An antibody against this site on the phosphotyrosine protein phosphatase I domain-containing protein has to cover exposed aromatic and aliphatic side chains that lie among charged ones. The chemical problem is to bury the first kind without stripping water from the second and leaving them unpaired.

Target: MIKGTRNQLGNVSNRFQTNTKRILAVCSAGLLRSPTTANVLHKEFGFNTRACGSCKEFALIPISEALILWADEIVFVNHDNWFDLDEEEQNLIRDSEITVRILDIPDEHCWGEPDLEKEILSQWKSNKAATNL

Starting antibody Fv: VH: DVQLQESGPSLVKPSQTLSLTCSVTGDAKRFRSMSWIRKFPGNRLEYMGYVRYTGQNIYNPSLKSRISITRDTSKNQYYLDLNSVTTEDTATYYCANGDLQYWGQGTLVTVSA VL: DIVLTQSPATLSVTPGNSVSLSCRASQSFNGFLHWYQQKSHESPRLLIKFTSRVASGIPSRFSGSGSGTDFTLSINSVETEDFGMYFCQQWDGRFYTFGGGTKLEIK

The predicted pose of the binder on its target:
């Protein structure tokens, strides 16, 4: 059963005819690194991407069960973003066989740095994906 | 700039509890978890476990009955307690952040009668 | 449980020569493989993440490769500052497991 409709601008794929890979990008607050990751992966590969934050006290859009289950792959921009998840969230990712990538993008970058997008893309391409992490 | 420093006794008697403190100075908010690792004579490394900023712990199963890792967020300090030590617990003890990129300098603890 | 076996235990090399250090996992694993260096009287230093990604600040003479159960750290043109212990390390999302280490020493 199909419940609700994803944002037409955020999901350019026809939801009745194609399965575009769905990638959830996660950083702490969801304000810079994960939106940039989501945008870069969409632009470069045409993936269906969303962004959120792992620090539930600060995040604009905090990570949730619904976002986790939506994803085919979750990209954590930093190792600590995985550890921000509680055990139930980590188990949900593992048990749903969602692919995980972990980048090494520290919370020191500013929006507008010329290399942030290139660094994200470089790491995403080179870092191993894992399932059942 | 971030610095990790272990402190505590260098000598502990068998059957006692080994208690160590890891203090974080500088940009402490960058550390959302803290791990403890030890290096035995002969250069073998053993991961002991960690504590998350939420207080949740994960421990090496081989140490599970004897280990406690805790934190005090107001002091930016992390603690290791290892109960009922034996001479086989003699090692250099390190704290490190969650992805093991930043390490303390290590503290040698000798367990001897 | 995953056991990481490093070989050789000791590797003697003349500076300027290239070396390869082996890390073998007891079985394929779901997780990531990293490499650390530890010089005498120092704390471990991260060299390679995710099998092949060289960490920030690490000289380009270091590289990593491997898949499945076989992983290699390569040092092209060893320098005197490179002598010390090298450890591979696996992370499975919960725990870290270290290999037994390889000592790189001057020949």
């Amino acid at each position: 059963m199909i419940k609700g409709t994803r944002n037409q601008l955020g999901n350019v794929s026809n939801r009745f005819q194609t399965n575009t890979k769905r990638i959830l990008a996660v950083c702490s607050a969801g304000l810079l690194r994960s939106p940039t990751t989501a945008n870069v992966l969409h632009k470069e590969f045409g993936f269906n991407t969303r962004a959120c934050g792992s620090c539930k006290e600060f995040a604009l859009i905090p990570i949730s069960e619904a976002l986790i289950l939506w994803a085919d792959e979750i990209v954590f921009v930093n190792h600590d973003n995985w550890f921000d998840l509680d055990e139930e969230e980590q188990n949900l990712i593992r048990d749903s066989e969602i692919t995980v990538r972990i980048l090494d993008i520290p919370d020191e970058h500013c929006w507008g740095e010329p290399d942030l997008e290139k660094e994200i893309l470089s790491q995403w391409k080179s870092n191993k994906a894992a399932t059942n992490l | 700039d971030v610095q990790l420093q272990e402190s505590g006794p260098s000598l502990v008697k068998p059957s006692q509890t080994l208690s160590l403190t890891c203090s974080v100075t500088g940009d402490a908010k960058r550390f959302r978890s803290m791990s403890w690792i030890r290096k035995f004579p002969g250069n073998r490394l053993e991961y002991m476990g960690y504590v998350r900023y939420t207080g949740q712990n994960i421990y090496n199963p081989s140490l599970k009955s004897r280990i406690s890792i805790t934190r005090d967020t107001s002091k930016n300090q992390y603690y290791l307690d290892l109960n009922s030590v034996t001479t086989e617990d003699t090692a250099t003890y390190y704290c490190a952040n969650g992805d093991l990129q930043y390490w303390g300098q290590g503290t040698l603890v000798t367990v001897s009668a | 449980d995953i056991v990481l076996t490093q070989s050789p235990a000791t590797l003697s090399v003349t500076p300027g020569n290239s070396v390869s250090l082996s890390c073998r996992a007891s079985q394929s694993f779901n997780g990531f493989l990293h490499w650390y260096q530890q010089k005498s009287h120092e704390s471990p230093r991260l060299l390679i993440k995710f099998t092949s990604r060289v960490a920030s600040g690490i000289p380009s003479r270091f590289s990593g490769s491997g898949s499945g159960t076989d992983f290699t750290l390569s040092i092209n043109s060893v320098e005197t500052e490179d002598f010390g212990m090298y450890f591979c390390q696996q992370w499975d999302g919960r725990f870290y497991t270290f290999g037994g280490g390889t000592k790189l020493e001057i020949k």

All structures and binding outcomes here are computed, not measured. Numbering is sequential along each chain. Binder residues are marked VH or VL, and unmarked residues belong to the target.

## Step 1: VH 30 and VL 30

As for VH Arg30 to Ser with VL Asn30 to Asp, the binder ends up with far worse predicted binding. VH Arg30 forms a salt bridge with Glu108, and VL Asn30 rests against Thr131 and Asn132. The variant cannot be placed reliably, so its contacts are unknown. Both substitutions make the binder more negative, which may suit this acid-rich site poorly. The starting design stays.

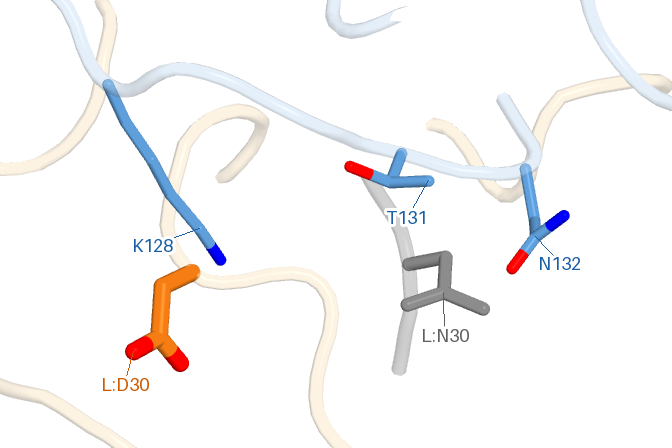
VL Asn30 to Asp, overlaid on the earlier pose, with the old side chain gray, the new one orange, and target Lys128, Thr131 and Asn132 blue. Dashes in these pictures mark polar contacts in a single prediction; the text goes by what most predictions agree on, which may be fewer bonds.

## Step 2: VH 53 and VL 94

Against the best design so far, VH Tyr53 to Phe with VL Arg94 to Val is predicted to give a far poorer binder. VH Tyr53 only grazes Glu57 and Asp84, while VL Arg94 hydrogen-bonds to Asn91 despite lying near the target's own Arg94. Both substitutions remove polar groups, but without a dependable pose neither can be blamed. Both are dropped.

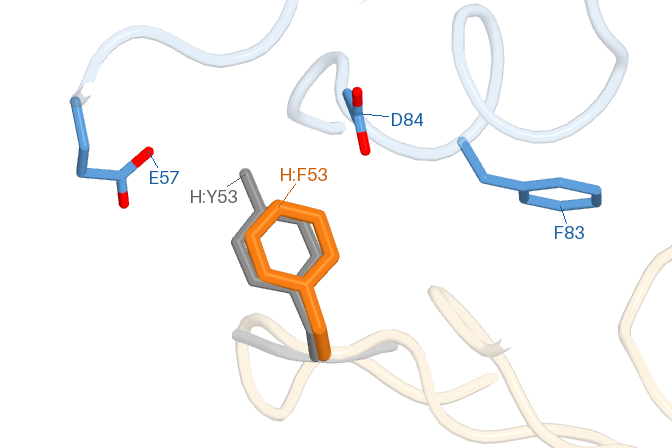
VH Tyr53 to Phe, overlaid on the earlier pose, with target Glu57, Phe83 and Asp84.

## Step 3: VH 30 and VL 93

The variant with VH Arg30 to Asn and VL Gly93 to Leu behaves as an improved binder in the prediction. In CDR-L3, the glycine's backbone hydrogen bond to Trp82 gives way to one with target Arg94, and the leucine lies against Trp82, Arg94 and Val100. Nearby, VL Phe29 and VL Gly31 engage Ala130. The added nonpolar burial plausibly outweighs the Glu108 salt bridge, which VH Asn30 does not replace. Both substitutions are kept.

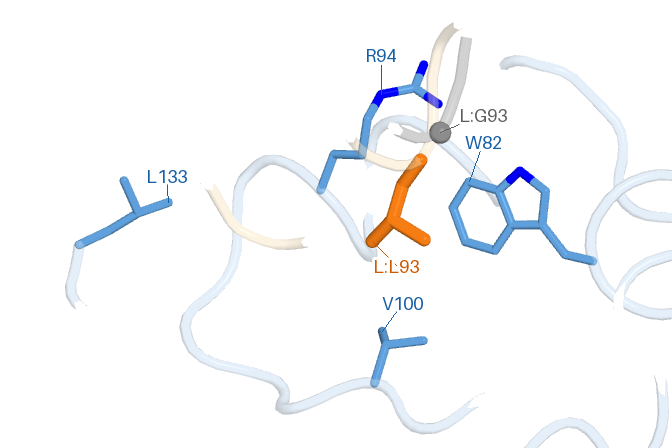
VL Gly93 to Leu, with target Trp82, Arg94, Val100 and Leu133.

## Step 4: VH 98 and VL 94

VH Gly98 to Phe with VL Arg94 to Asp amounts to a large predicted setback. VH Gly98, in CDR-H3, just brushes His79, and a phenyl ring may not fit there. VL Arg94 by now has a salt bridge with Asp95, which aspartate cannot make. No reliable pose emerges to test either explanation, and the pair is discarded.

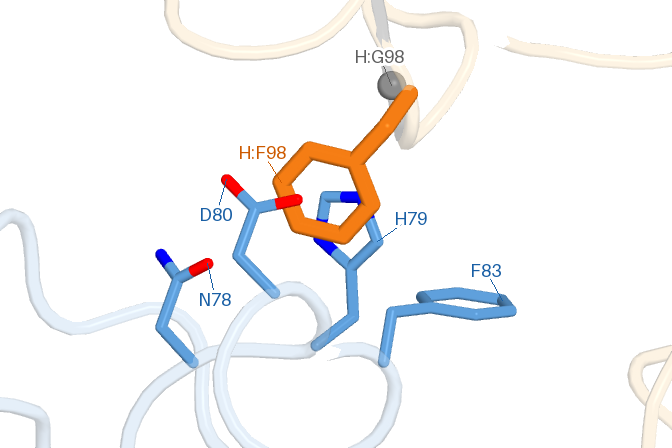
VH Gly98 to Phe, overlaid on the earlier pose, with target Asn78, His79, Asp80 and Phe83.

## Step 5: VL 30 and VL 94

With VL Asn30 to Leu and VL Arg94 to Glu, predicted binding ends up worse. The leucine reaches Leu133, where the asparagine only skimmed Ile98 and Thr131. The glutamate turns the like-charge encounter with target Arg94 into a salt bridge but gives up the one with Asp95. These contacts look reasonable and do not explain the decline. Neither substitution is kept.

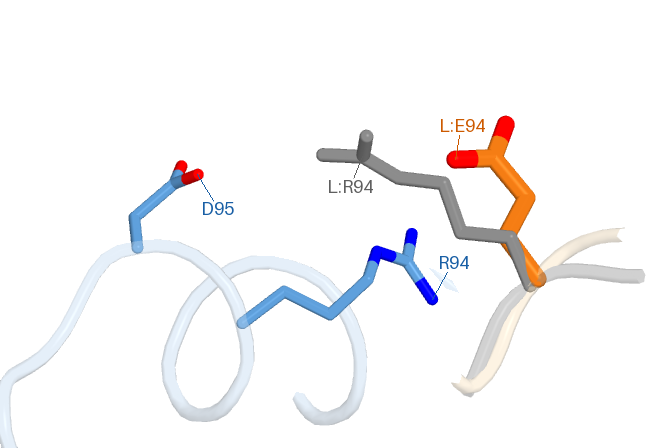
VL Arg94 to Glu, with target Arg94 and Asp95.

## Step 6: VL 29 and VL 32

VL Phe29 to Val with VL Phe32 to Tyr is predicted to leave the binder poorer than the best design so far. The valine loses contact with Ala130. The tyrosine hydrogen-bonds to the backbones of Ile102 and Lys128, but leaves Val100, Arg101 and Ala129. The pose shifts and VL Gly31 loses its bond to Ala130, so the new bonds may not repay the disturbance to CDR-L1. The pair is dropped.

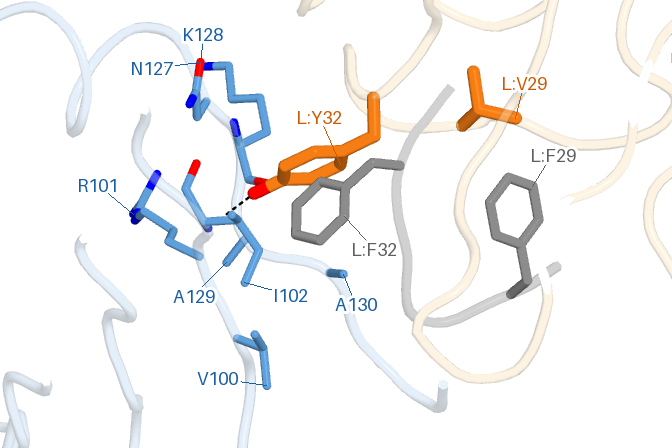
VL Phe29 to Val and VL Phe32 to Tyr, with target Val100 through Ile102 and Asn127 through Ala130.

## Step 7: VH 99 and VL 31

The variant with VH Asp99 to Ser and VL Gly31 to Asn is modelled as an improved binder. The serine keeps the His79 contact, removes a negative charge near Asp104 and hydrogen-bonds to Asp80. The asparagine trades the glycine's bond to Ala130 for bonds to the backbones of Ser126 and Lys128. The pose shifts, bringing VH Tyr50 to Gln90 and VH Arg52 to Asp86. Relieved repulsion and new hydrogen bonds may both contribute, and both substitutions carry forward.

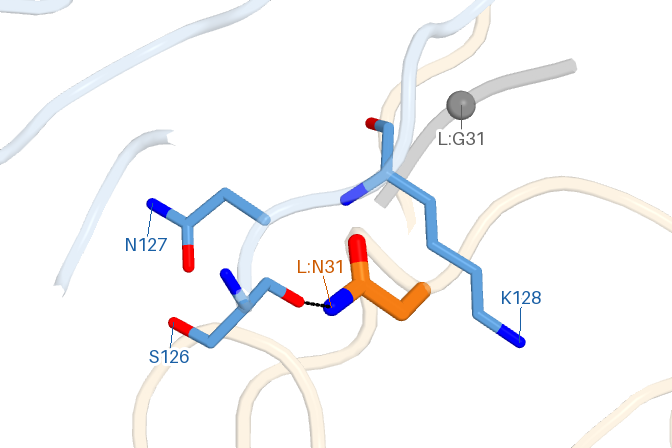
VL Gly31 to Asn, with the old binder overlaid on the new pose, beside target Ser126, Asn127 and Lys128.

## Step 8: VH 98 and VL 92

For VH Gly98 to Ala with VL Asp92 to Asn, the prediction is an improvement. The alanine's methyl group meets Phe83, which the glycine hardly reached. VL Asp92 only grazed Leu133, whereas the asparagine settles against it and hydrogen-bonds to the backbone of Thr131. An amide can donate a hydrogen bond where a carboxylate cannot, which may explain part of the gain. Both are kept.

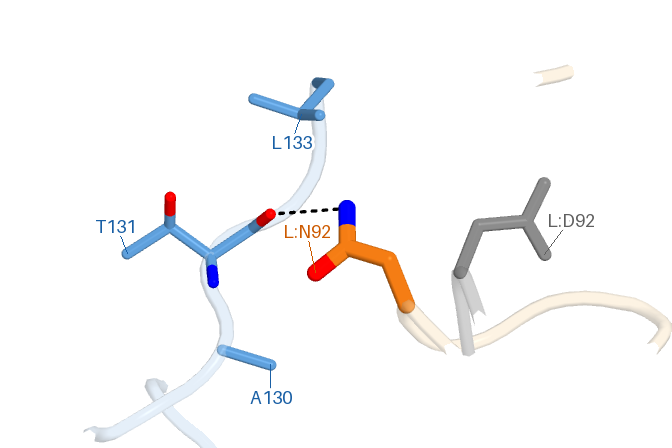
VL Asp92 to Asn, with target Ala130, Thr131 and Leu133.

## Step 9: VL 91 and VL 96

As for VL Trp91 to Phe with VL Tyr96 to Ile, computed binding ends up far worse. The tryptophan spans His79, Trp82, Val100 and Ile102. The smaller ring keeps the first two and gains Phe83 but loses the aliphatic pair. The isoleucine retains Phe83 and forfeits the tyrosine's hydrogen bond to His79. Either loss could weaken the CDR-L3 interface, and neither substitution is kept.

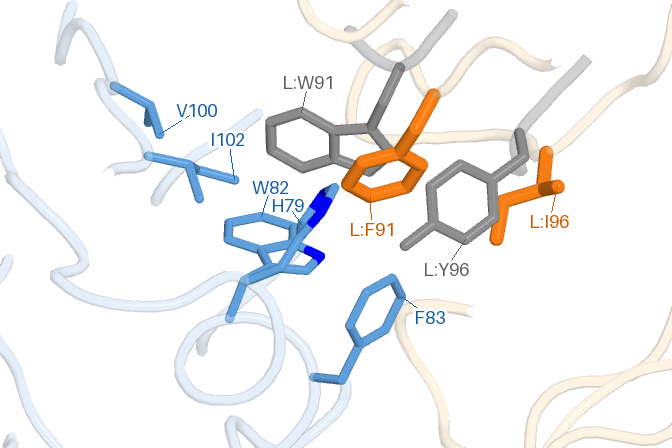
VL Trp91 to Phe and VL Tyr96 to Ile, with target His79, Trp82, Phe83, Val100 and Ile102.

## Step 10: VH 52 and VL 91

Against the best design so far, VH Arg52 to Ser with VL Trp91 to Phe is predicted to bind far more poorly. The arginine, in CDR-H2, hydrogen-bonds to the backbones of Asp84 and Leu85, while the short serine merely brushes Phe83. The phenylalanine holds Ile102 this time but again misses Val100. The two losses cannot be separated, and the pair is discarded.

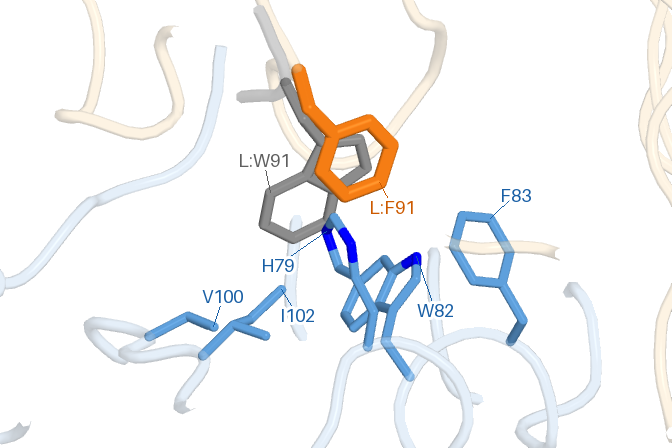
VL Trp91 to Phe, with target His79, Trp82, Phe83, Val100 and Ile102.

## Step 11: VH 34 and VL 32

The variant with VH Met34 to Phe and VL Phe32 to Tyr is modelled as roughly equivalent to the best design so far. Neither residue at VH 34 makes lasting contact with the target. The tyrosine preserves the ring's contacts with His79 and Ile102 and adds a hydrogen bond to His79, perhaps only repaying the cost of desolvating its hydroxyl. The step 8 design stays.

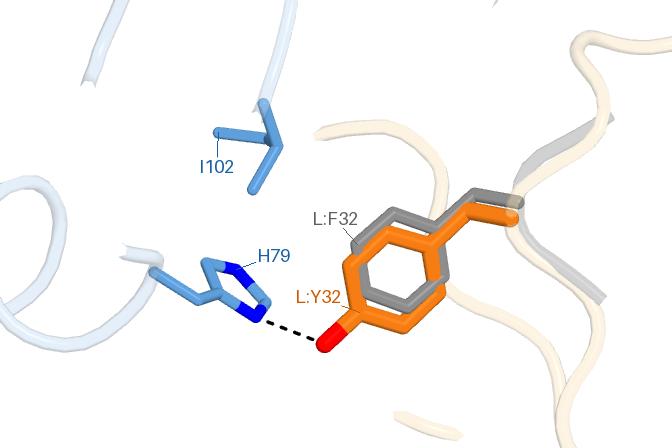
VL Phe32 to Tyr, with target His79 and Ile102.

## Step 12: VH 33 and VL 91

VH Ser33 to Pro with VL Trp91 to Phe is a large predicted setback. The proline sits more closely against Phe83 than the serine did, but the phenylalanine touches only Trp82 and Phe83, leaving His79, Val100 and Ile102. VL Trp91 to Phe has now fared badly with three different partners, which implicates the lost indole, although it is never tested alone. Both are dropped.

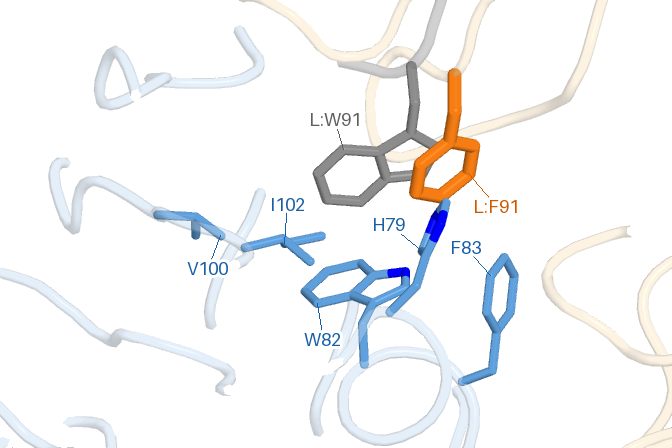
VL Trp91 to Phe, among target His79, Trp82, Phe83, Val100 and Ile102.

## Step 13: VH 32 and VL 50

With VH Arg32 to Gly and VL Phe50 to His, expected binding ends up worse. The glycine gives up a salt bridge with Asp84 and a hydrogen bond to Ser28. In CDR-L2, the histidine keeps Ile102 and exchanges Asn127 for Asp104. The lost charge pair is a plausible cause, though the more polar ring may also matter. Neither is kept.

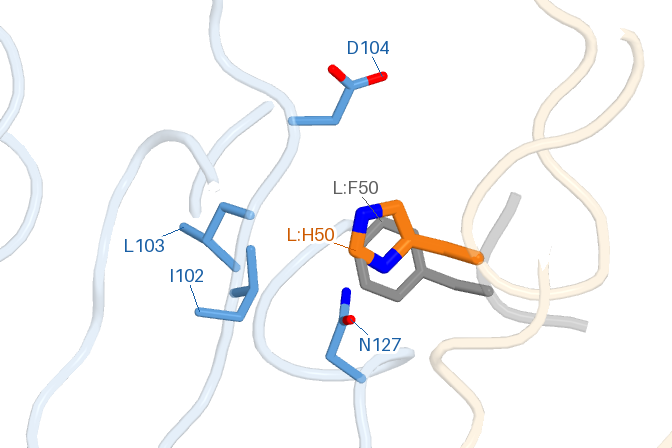
VL Phe50 to His, with target Ile102, Leu103, Asp104 and Asn127.

## Step 14: VL 31 and VL 32

VL Asn31 to Asp with VL Phe32 to Trp is predicted to leave the binder far poorer than the best design so far. The aspartate gains a salt bridge with Lys128 but loses the amide's bonds to the Ser126 and Lys128 backbones. The tryptophan bonds to the Lys128 backbone and spreads over Val100, Arg101, Ile102 and Ala130, leaving His79. VH Ser99 also loses a bond to Asp80. The new contacts apparently do not make up for the old, and the pair is dropped.

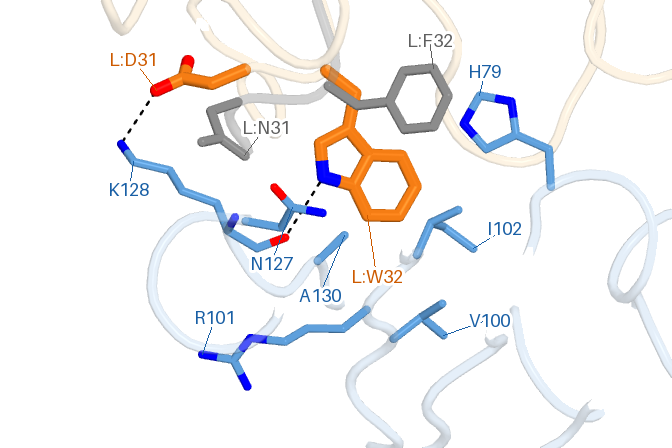
VL Asn31 to Asp and VL Phe32 to Trp, with target His79, Val100, Arg101, Ile102, Asn127, Lys128 and Ala130.

## The resulting design

The step 8 design is the best overall, predicted to bind far better than the start. It carries VH Arg30 to Asn, VH Gly98 to Ala, VH Asp99 to Ser, VL Gly31 to Asn, VL Asp92 to Asn and VL Gly93 to Leu.

Sequence: VH: DVQLQESGPSLVKPSQTLSLTCSVTGDAKNFRSMSWIRKFPGNRLEYMGYVRYTGQNIYNPSLKSRISITRDTSKNQYYLDLNSVTTEDTATYYCANASLQYWGQGTLVTVSA VL: DIVLTQSPATLSVTPGNSVSLSCRASQSFNNFLHWYQQKSHESPRLLIKFTSRVASGIPSRFSGSGSGTDFTLSINSVETEDFGMYFCQQWNLRFYTFGGGTKLEIK

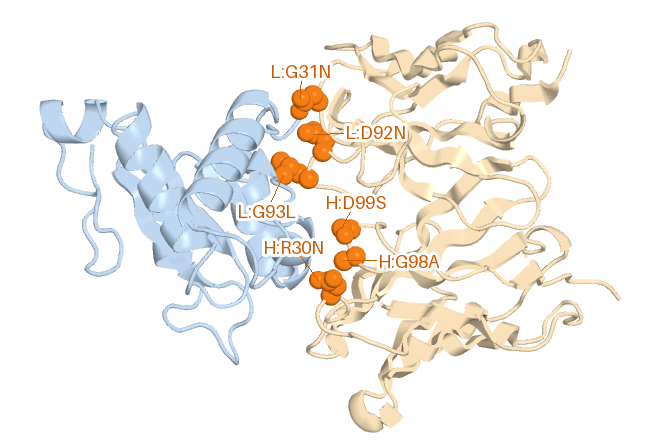
The whole final complex, with the target pale blue, the binder pale orange and the side chains that differ from the start as orange spheres.

The predictions favor an aromatic and aliphatic core over His79, Trp82, Phe83, Val100 and Ile102. VL Trp91 appears central, supported by VL Leu93, VL Tyr96, phenyl rings at VL 32 and VL 50, and a small methyl group at VH 98. Around this core they favor neutral hydrogen-bonding groups: asparagines at VL 31 and VL 92 for the backbone near the target's C-terminus, and serine at VH 99 for Asp80. Arginines at VH 32 and VH 52 suit Asp84 and the adjoining backbone.

Because substitutions come in pairs, single-residue lessons remain inferences. With that caveat, the predictions argue against shrinking VL Trp91, putting a bulky ring at VH 98, or removing the arginines at VH 32, VH 52 and VL 94. They also disfavor acids at VL 30, VL 31 and VL 94, even where a new salt bridge forms.